Reshaping a minibinder against a bacterial response regulator

The target, a two-component system response regulator from Thiotrichales: MPDSLRFVIADDESHIRNLLEIMVSSIGYEVVGLAEDGKQALQMYTDLQPDVLLLDINMPNMSGVDVLHEVITMNPSAIVIMLTSLNSLDIVRQCLGGGAKQYILKDNSIDNMRTILEEAILKNITAELL

The starting binder, 92 residues long: EEEEEEEEEEEEELEFLEEIIILFIEKHRDDIEEAKEFIEFLIKRTRRHNPEISPELQEIGDELLEDLHEDYEGHFGGRRRRRRFRRRRRRR

The site on the target comprises a helical stretch from His15 to Ser26, a loop from Lys106 to Ser109, and the following helix from Ile110 to Arg114. It mixes hydrophobic residues, such as Leu19, Ile22 and Ile110, with charged ones, and the binder meets it with its first two helices. Every structure and outcome here is computed, and nothing has been measured. Each variant is built on the current lead and compared with it.

Variant 1. Consider I20F+F38L. The binder's Ile20 rests against target Leu19 and Ile22, and its Phe38 against target Asn18 and Leu19. Predicted affinity is lowered, and the binder has no reliable placement. Adding a ring at one position while removing one at the other may spoil the fit around Leu19, though either replacement could be responsible.

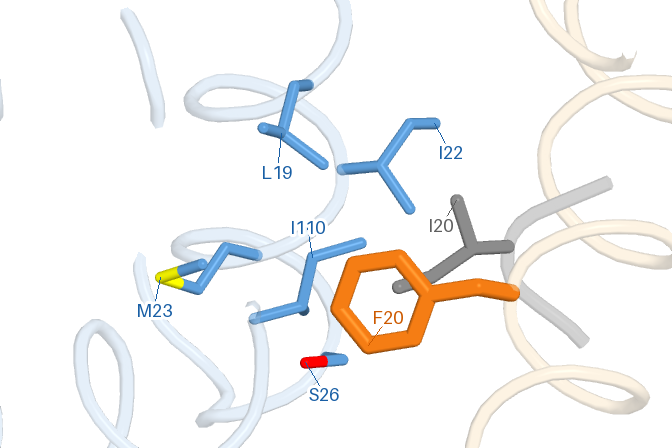
I20F beside target Leu19, Ile22 and Ile110, with the old side chain in gray, the new one in orange and target residues in blue. The close-ups each come from a single predicted structure, whose polar contacts are dashed; the text counts only contacts that most of the models share.

Variant 2. Next is F16Y, where the binder's phenylalanine lies against target Ile110 and Arg114. Incorporating it is predicted to boost affinity. Tyr16 stays against Arg114 and forms a hydrogen bond to target Ser26. The likely advantage is that tyrosine keeps the ring while offering a hydroxyl to a polar neighbor. This becomes the current lead.

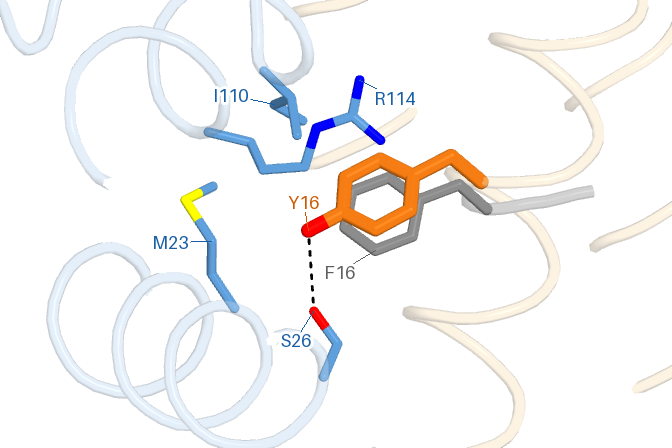
F16Y with target Ser26, Ile110 and Arg114.

Variant 3. In L23R+H28K, the binder's Leu23 touches target Ile22 and Ser26, while its His28 sits in a loop with no lasting contact. Together they have essentially no effect on predicted binding. Arg23 keeps the same partners, perhaps because its hydrocarbon stem can stand in for leucine, and Lys28 finds none. We keep neither.

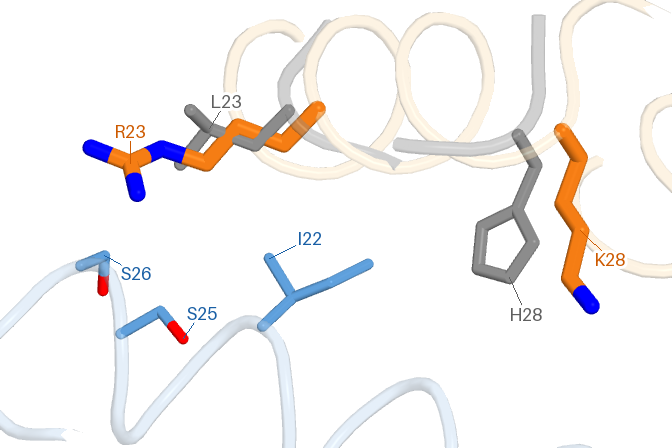
L23R+H28K with target Ile22, Ser25 and Ser26.

Variant 4. Now take L17F+F24L. The binder's Leu17 meets target Ile110, and its Phe24 covers target Asn18 and Ile22. This variant's predicted grip is far looser than before, with no dependable bound arrangement. Both positions remain hydrophobic, so size and shape probably matter here, but we cannot divide the blame.

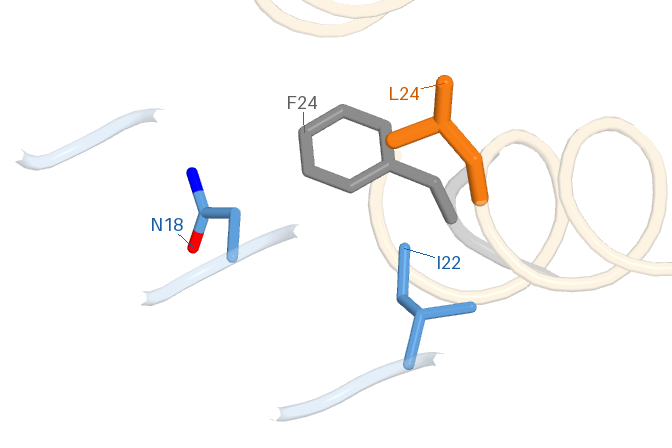
F24L beside target Asn18 and Ile22.

Variant 5. Let's talk about K27E. The binder's Lys27 forms a salt bridge with target Glu21, touches Ile22 and hydrogen-bonds to Ser25. Reversing its charge hardly changes predicted binding. Glu27 loses those interactions and sits near the like charge of Glu21. Water may screen this pair, and new contacts from binder Glu13 to target Ser109 and Ile110 may compensate. Lys27 stays.

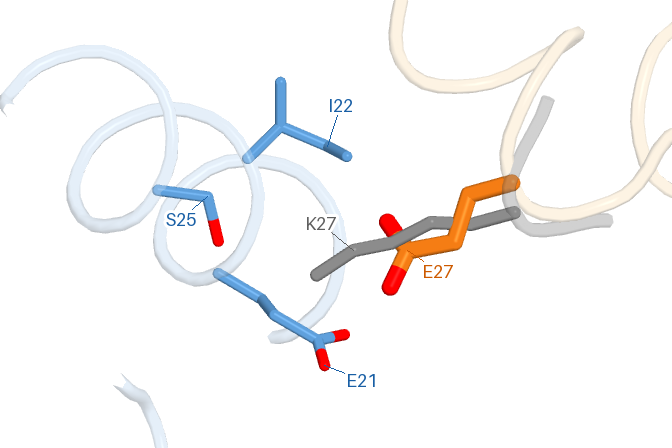
K27E with target Glu21, Ile22 and Ser25.

Variant 6. Consider L23R+R45W+S54A. The binder's Leu23 touches target Ile22 and Ser26, its Arg45 hydrogen-bonds to the target backbone at Lys106 and Asn108, and its Ser54, in the third helix, has no regular partner. Predicted affinity is raised. Trp45 retains the bond to Asn108 and nestles against target Ile16, Lys106, Ile110 and Met113, while the contacts at 23 and 54 are unchanged. Burying a broad indole ring is a plausible explanation, although this variant does not isolate it. All three replacements enter the current lead.

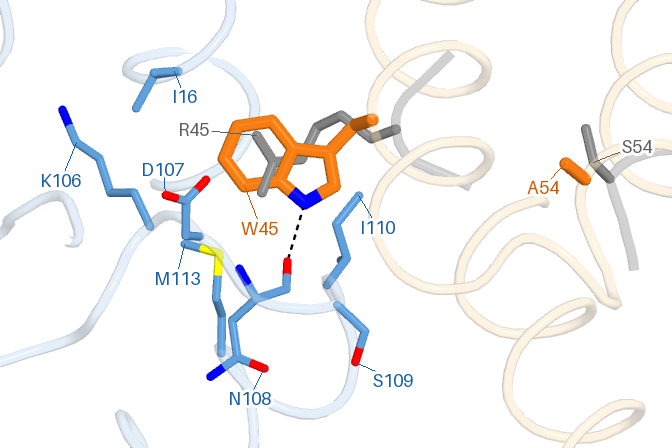
R45W+S54A with target Ile16, Lys106, Asn108, Ile110 and Met113.

Variant 7. E11Q+R92L changes the binder's Glu11, in the first helix, and its terminal Arg92, neither of which holds on to the target. Incorporating the pair is not expected to alter affinity appreciably. The new residues make no lasting contact either, which probably explains the result. We leave both behind.

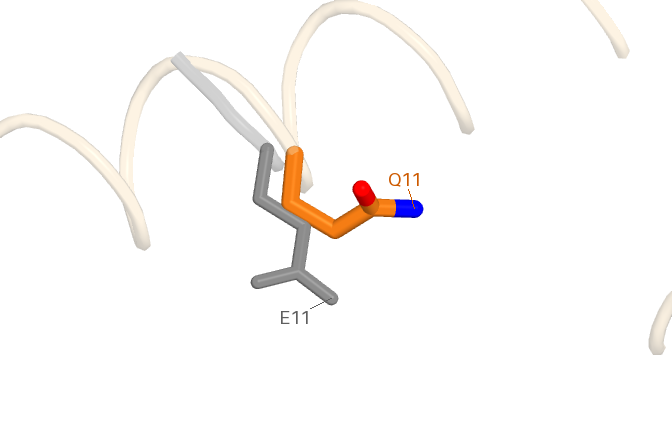
E11Q, with no target residue near enough to draw.

Variant 8. In E9L+R92L, the binder's Glu9 and Arg92 both lack a consistent partner on the target. These replacements leave predicted binding about where it was. Neither leucine engages the target, and a hydrophobic side chain presumably earns little without a surface to cover. The current lead stands.

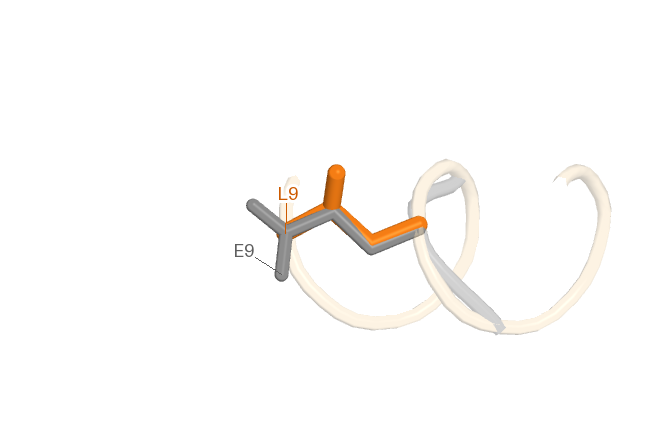
E9L, with no target residue close enough to appear.

Variant 9. E26A shortens a glutamate in the binder's first helix that makes no persistent target contact. The modelled grip is scarcely tighter or looser than before. Ala26 also stays clear of the target, and alanine's preference for helices brings no evident benefit. Glu26 remains.

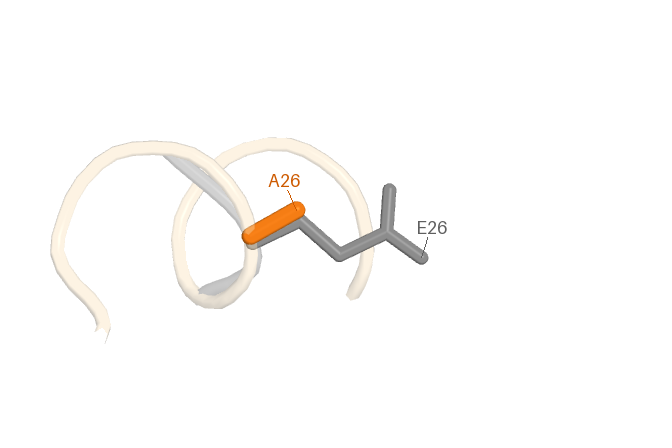
E26A, with no target residue within drawing range.

Variant 10. Let's talk about Y16D+K27L. The binder's Tyr16 hydrogen-bonds to target Ser26 and leans on Ile110 and Arg114, while its Lys27 pairs with target Glu21. The combination badly hurts predicted binding, and the complex cannot be modelled with confidence. Since position 27 tolerated a charge reversal, suspicion falls on Asp16, which trades a ring for a short, charged group near hydrophobic Ile110. A contribution from Leu27 remains possible.

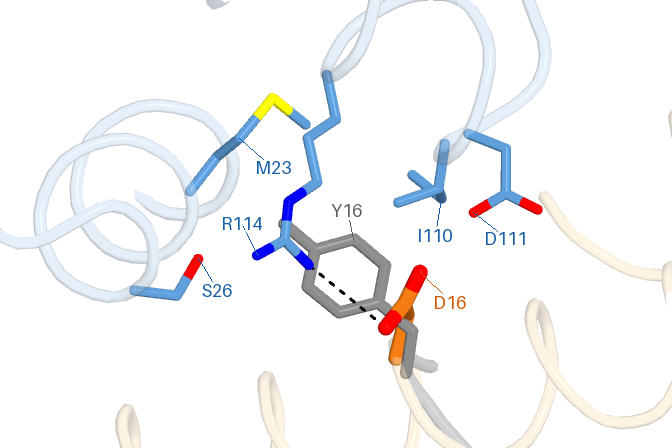
Y16D with target Ser26, Ile110, Asp111 and Arg114.

Variant 11. Consider Y16F+R23A+F24Y. The binder's Tyr16 contacts target Ser26, Ile110 and Arg114, its Arg23 touches target Ile22 and Ser26, and its Phe24 covers target Asn18 and Ile22. Predicted affinity is lowered. Phe16 cannot hydrogen-bond to Ser26, Ala23 no longer reaches that serine, and Tyr24 keeps its partners without adding a bond. Undoing the gain of variant 2 probably contributes, though the other replacements may too.

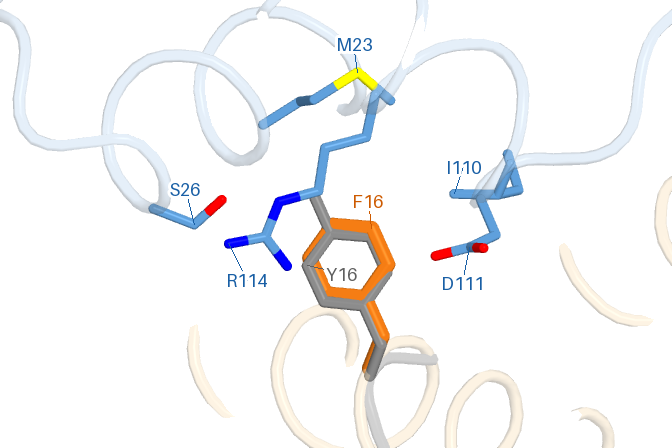
Y16F with target Ser26, Ile110 and Arg114.

Variant 12. Next comes R23L+H49S. The binder's Arg23 touches target Ile22 and Ser26, and its His49 lies against target Asp107 and Asn108, hydrogen-bonding to the latter's backbone. Incorporating the pair is predicted to boost affinity. Leu23 keeps Ile22, and Ser49 now meets target Ser109. Binder Tyr16 also reaches target Asp111, and binder Trp45 reaches target Leu19. Perhaps the smaller residue at 49 lets the helices settle more snugly, though it is not tested alone. Both replacements join the current lead.

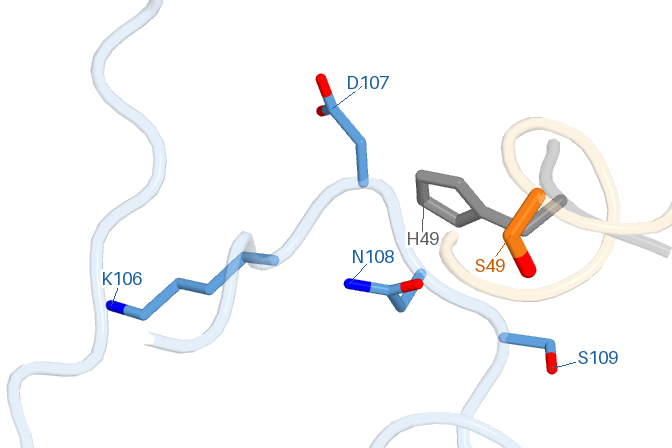
H49S beside the target loop from Lys106 to Ser109.

Variant 13. In E13A+I20L+L23W, the binder's Glu13 touches target Asp111, its Ile20 meets target Leu19 and Ile22, and its Leu23 also meets Ile22. This set impairs predicted binding. Ala13 still touches Asp111, and Trp23 spreads to target Ser25 and Ser26. However, Leu20 loses Leu19, and binder Phe38 shifts from target His15 to Ile22. Poorer central packing may outweigh the added surface, but no single replacement can be blamed.

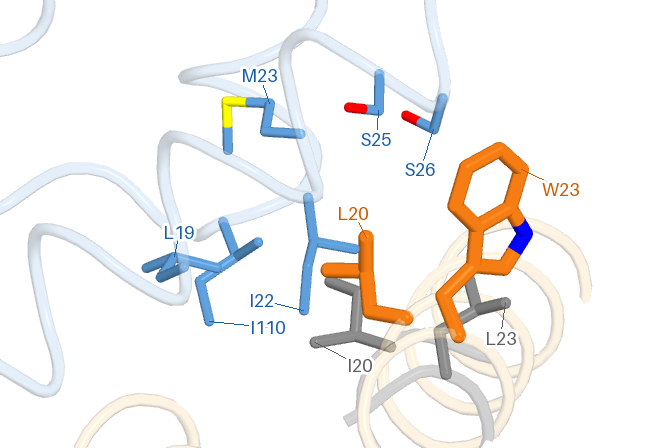
I20L+L23W with target Leu19, Ile22, Ser25 and Ser26.

Variant 14. W45M replaces the binder's tryptophan, which contacts target Ile16, Leu19, Lys106, Ile110 and Met113 and hydrogen-bonds to the Asn108 backbone. The predicted grip is looser than before. Met45 retains only Leu19 and Ile110, and binder Phe41 loses touch with Leu19. A slim, flexible side chain apparently cannot fill this space as indole does, and it has no NH to donate. Trp45 stays.

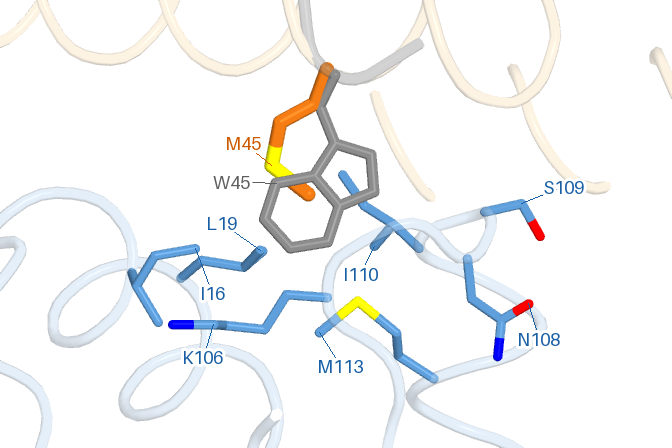
W45M with target Ile16, Leu19, Asn108, Ile110 and Met113.

Variant 15. Let's talk about F24Q+L42F. The binder's Phe24 covers target Asn18 and Ile22, while its Leu42 only grazes target Leu19 and Ile110. The pair severely hurts predicted binding, leaving the binder's position uncertain. Glutamine may be a poor cover for Ile22, or the ring at 42 may crowd its neighbors; we cannot tell which.

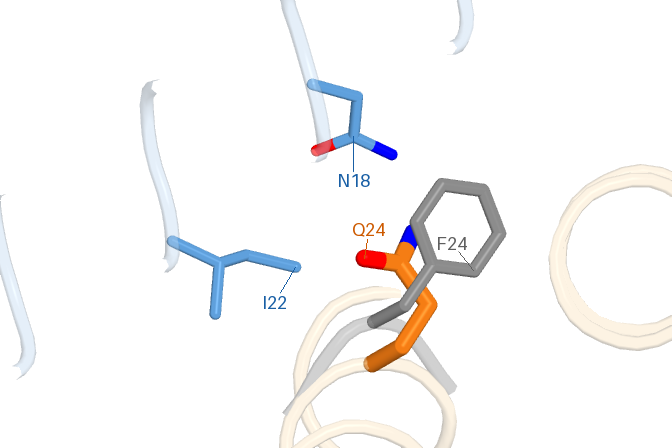
F24Q next to target Asn18 and Ile22.

Variant 16. Consider E13K+F24M+F41Y. The binder's Glu13 touches target Asp111, its Phe24 meets target Asn18 and Ile22, and its Phe41 lies against target His15, Ile16 and Leu19. Predicted affinity falls sharply, and no trustworthy complex emerges. Whatever attraction lysine might have for Asp111 is not enough. Losing the ring at 24 or burying a hydroxyl at 41 could each be costly.

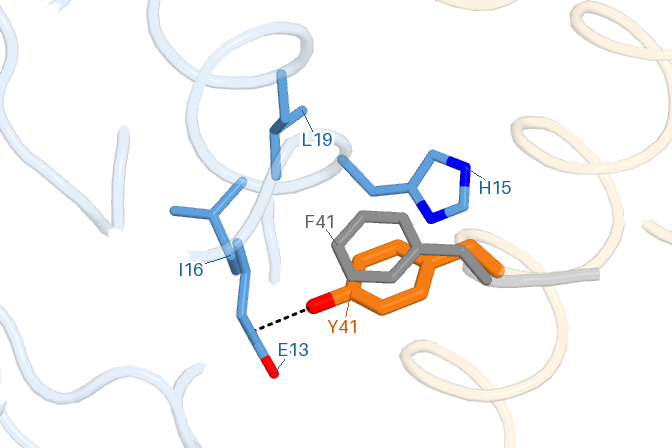
F41Y with target Glu13, His15, Ile16 and Leu19.

Variant 17. I20Y changes the binder's isoleucine that rests on target Leu19 and Ile22. Incorporating it is predicted to reduce affinity. Tyr20 keeps those partners, adds target Met23 and Ile110, and hydrogen-bonds to target Ser26. Meanwhile, binder Tyr16 loses its own bond to that serine, and binder Ser49 leaves target Ser109. The extra bulk seems to disturb a fit that suits isoleucine, so more contacts at one residue need not help the whole. Ile20 remains.

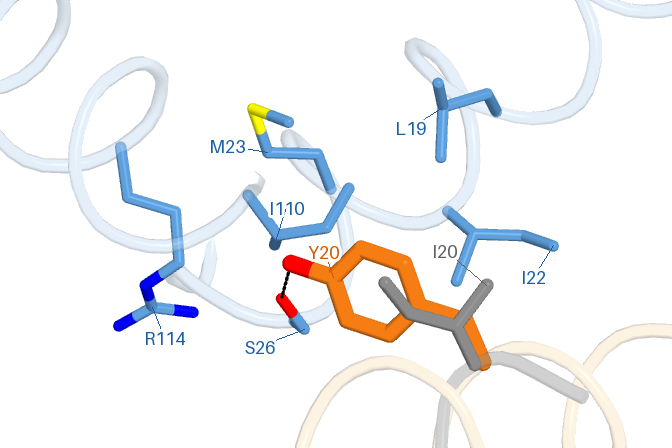
I20Y with target Leu19, Ile22, Met23, Ser26 and Ile110.

Variant 18. In L23R+E37K, the binder's Leu23 touches target Ile22, and its Glu37 just brushes target His15. Together they have little effect on predicted binding. Arg23 adds target Ser26, Lys37 remains marginal, and binder Glu34 gains a hydrogen bond to His15. Neither replacement is kept. Position 23 again appears indifferent between leucine and arginine, which indirectly supports Ser49 as the source of the gain in variant 12.

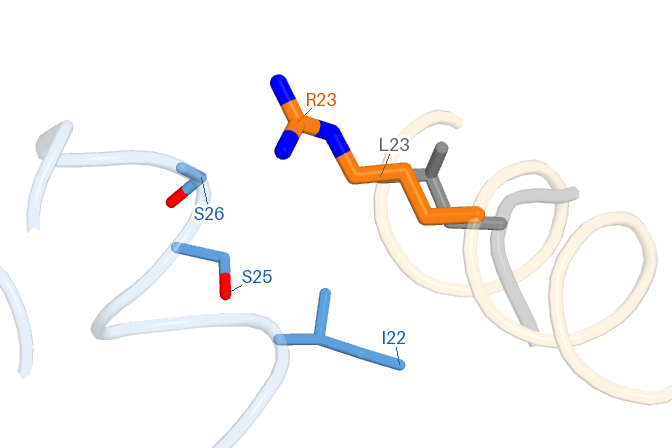
L23R with target Ile22, Ser25 and Ser26.

The best design overall is variant 12, which differs from the start by F16Y+R45W+H49S+S54A. Its interface is modelled with confidence, and it is predicted to bind far better than the starting binder.

Its sequence: EEEEEEEEEEEEELEYLEEIIILFIEKHRDDIEEAKEFIEFLIKWTRRSNPEIAPELQEIGDELLEDLHEDYEGHFGGRRRRRRFRRRRRRR

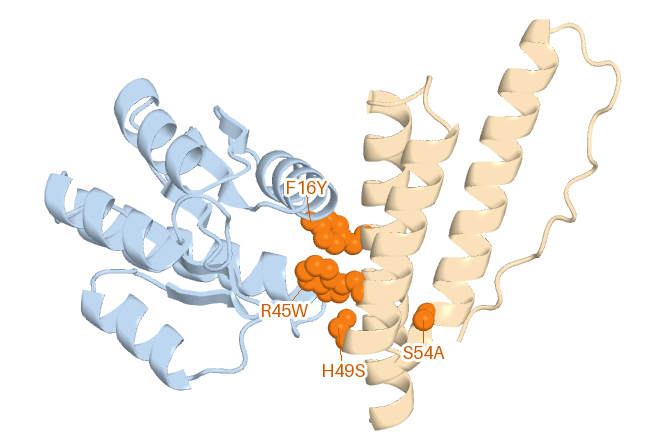
The whole final complex, with the target in pale blue, the binder in pale orange and the side chains that differ from the start as orange spheres.

So what does this target want? The predictions favor a closely fitted hydrophobic face over its Leu19, Ile22 and Ile110, supported by well-placed hydrogen bonds. On the binder, they favor tyrosine at 16, reaching target Ser26, and tryptophan at 45, lying against target Ile16 and Met113 while bonding to the loop backbone. Compact isoleucine is preferred at 20, and a small serine probably suits 49.

The binder's Leu17, Phe24, Phe38 and Phe41 complete that face. Every variant that changes one of them is predicted to bind worse, most severely where position 24 loses its ring, although none is tested alone. Binder position 23 accepts leucine or arginine, the salt bridge from 27 appears dispensable, and replacements away from the interface show no benefit of their own. The predictions argue against stripping rings from 16, 24 or 45, adding bulk at 20, or gaining a new contact at the expense of the surrounding fit.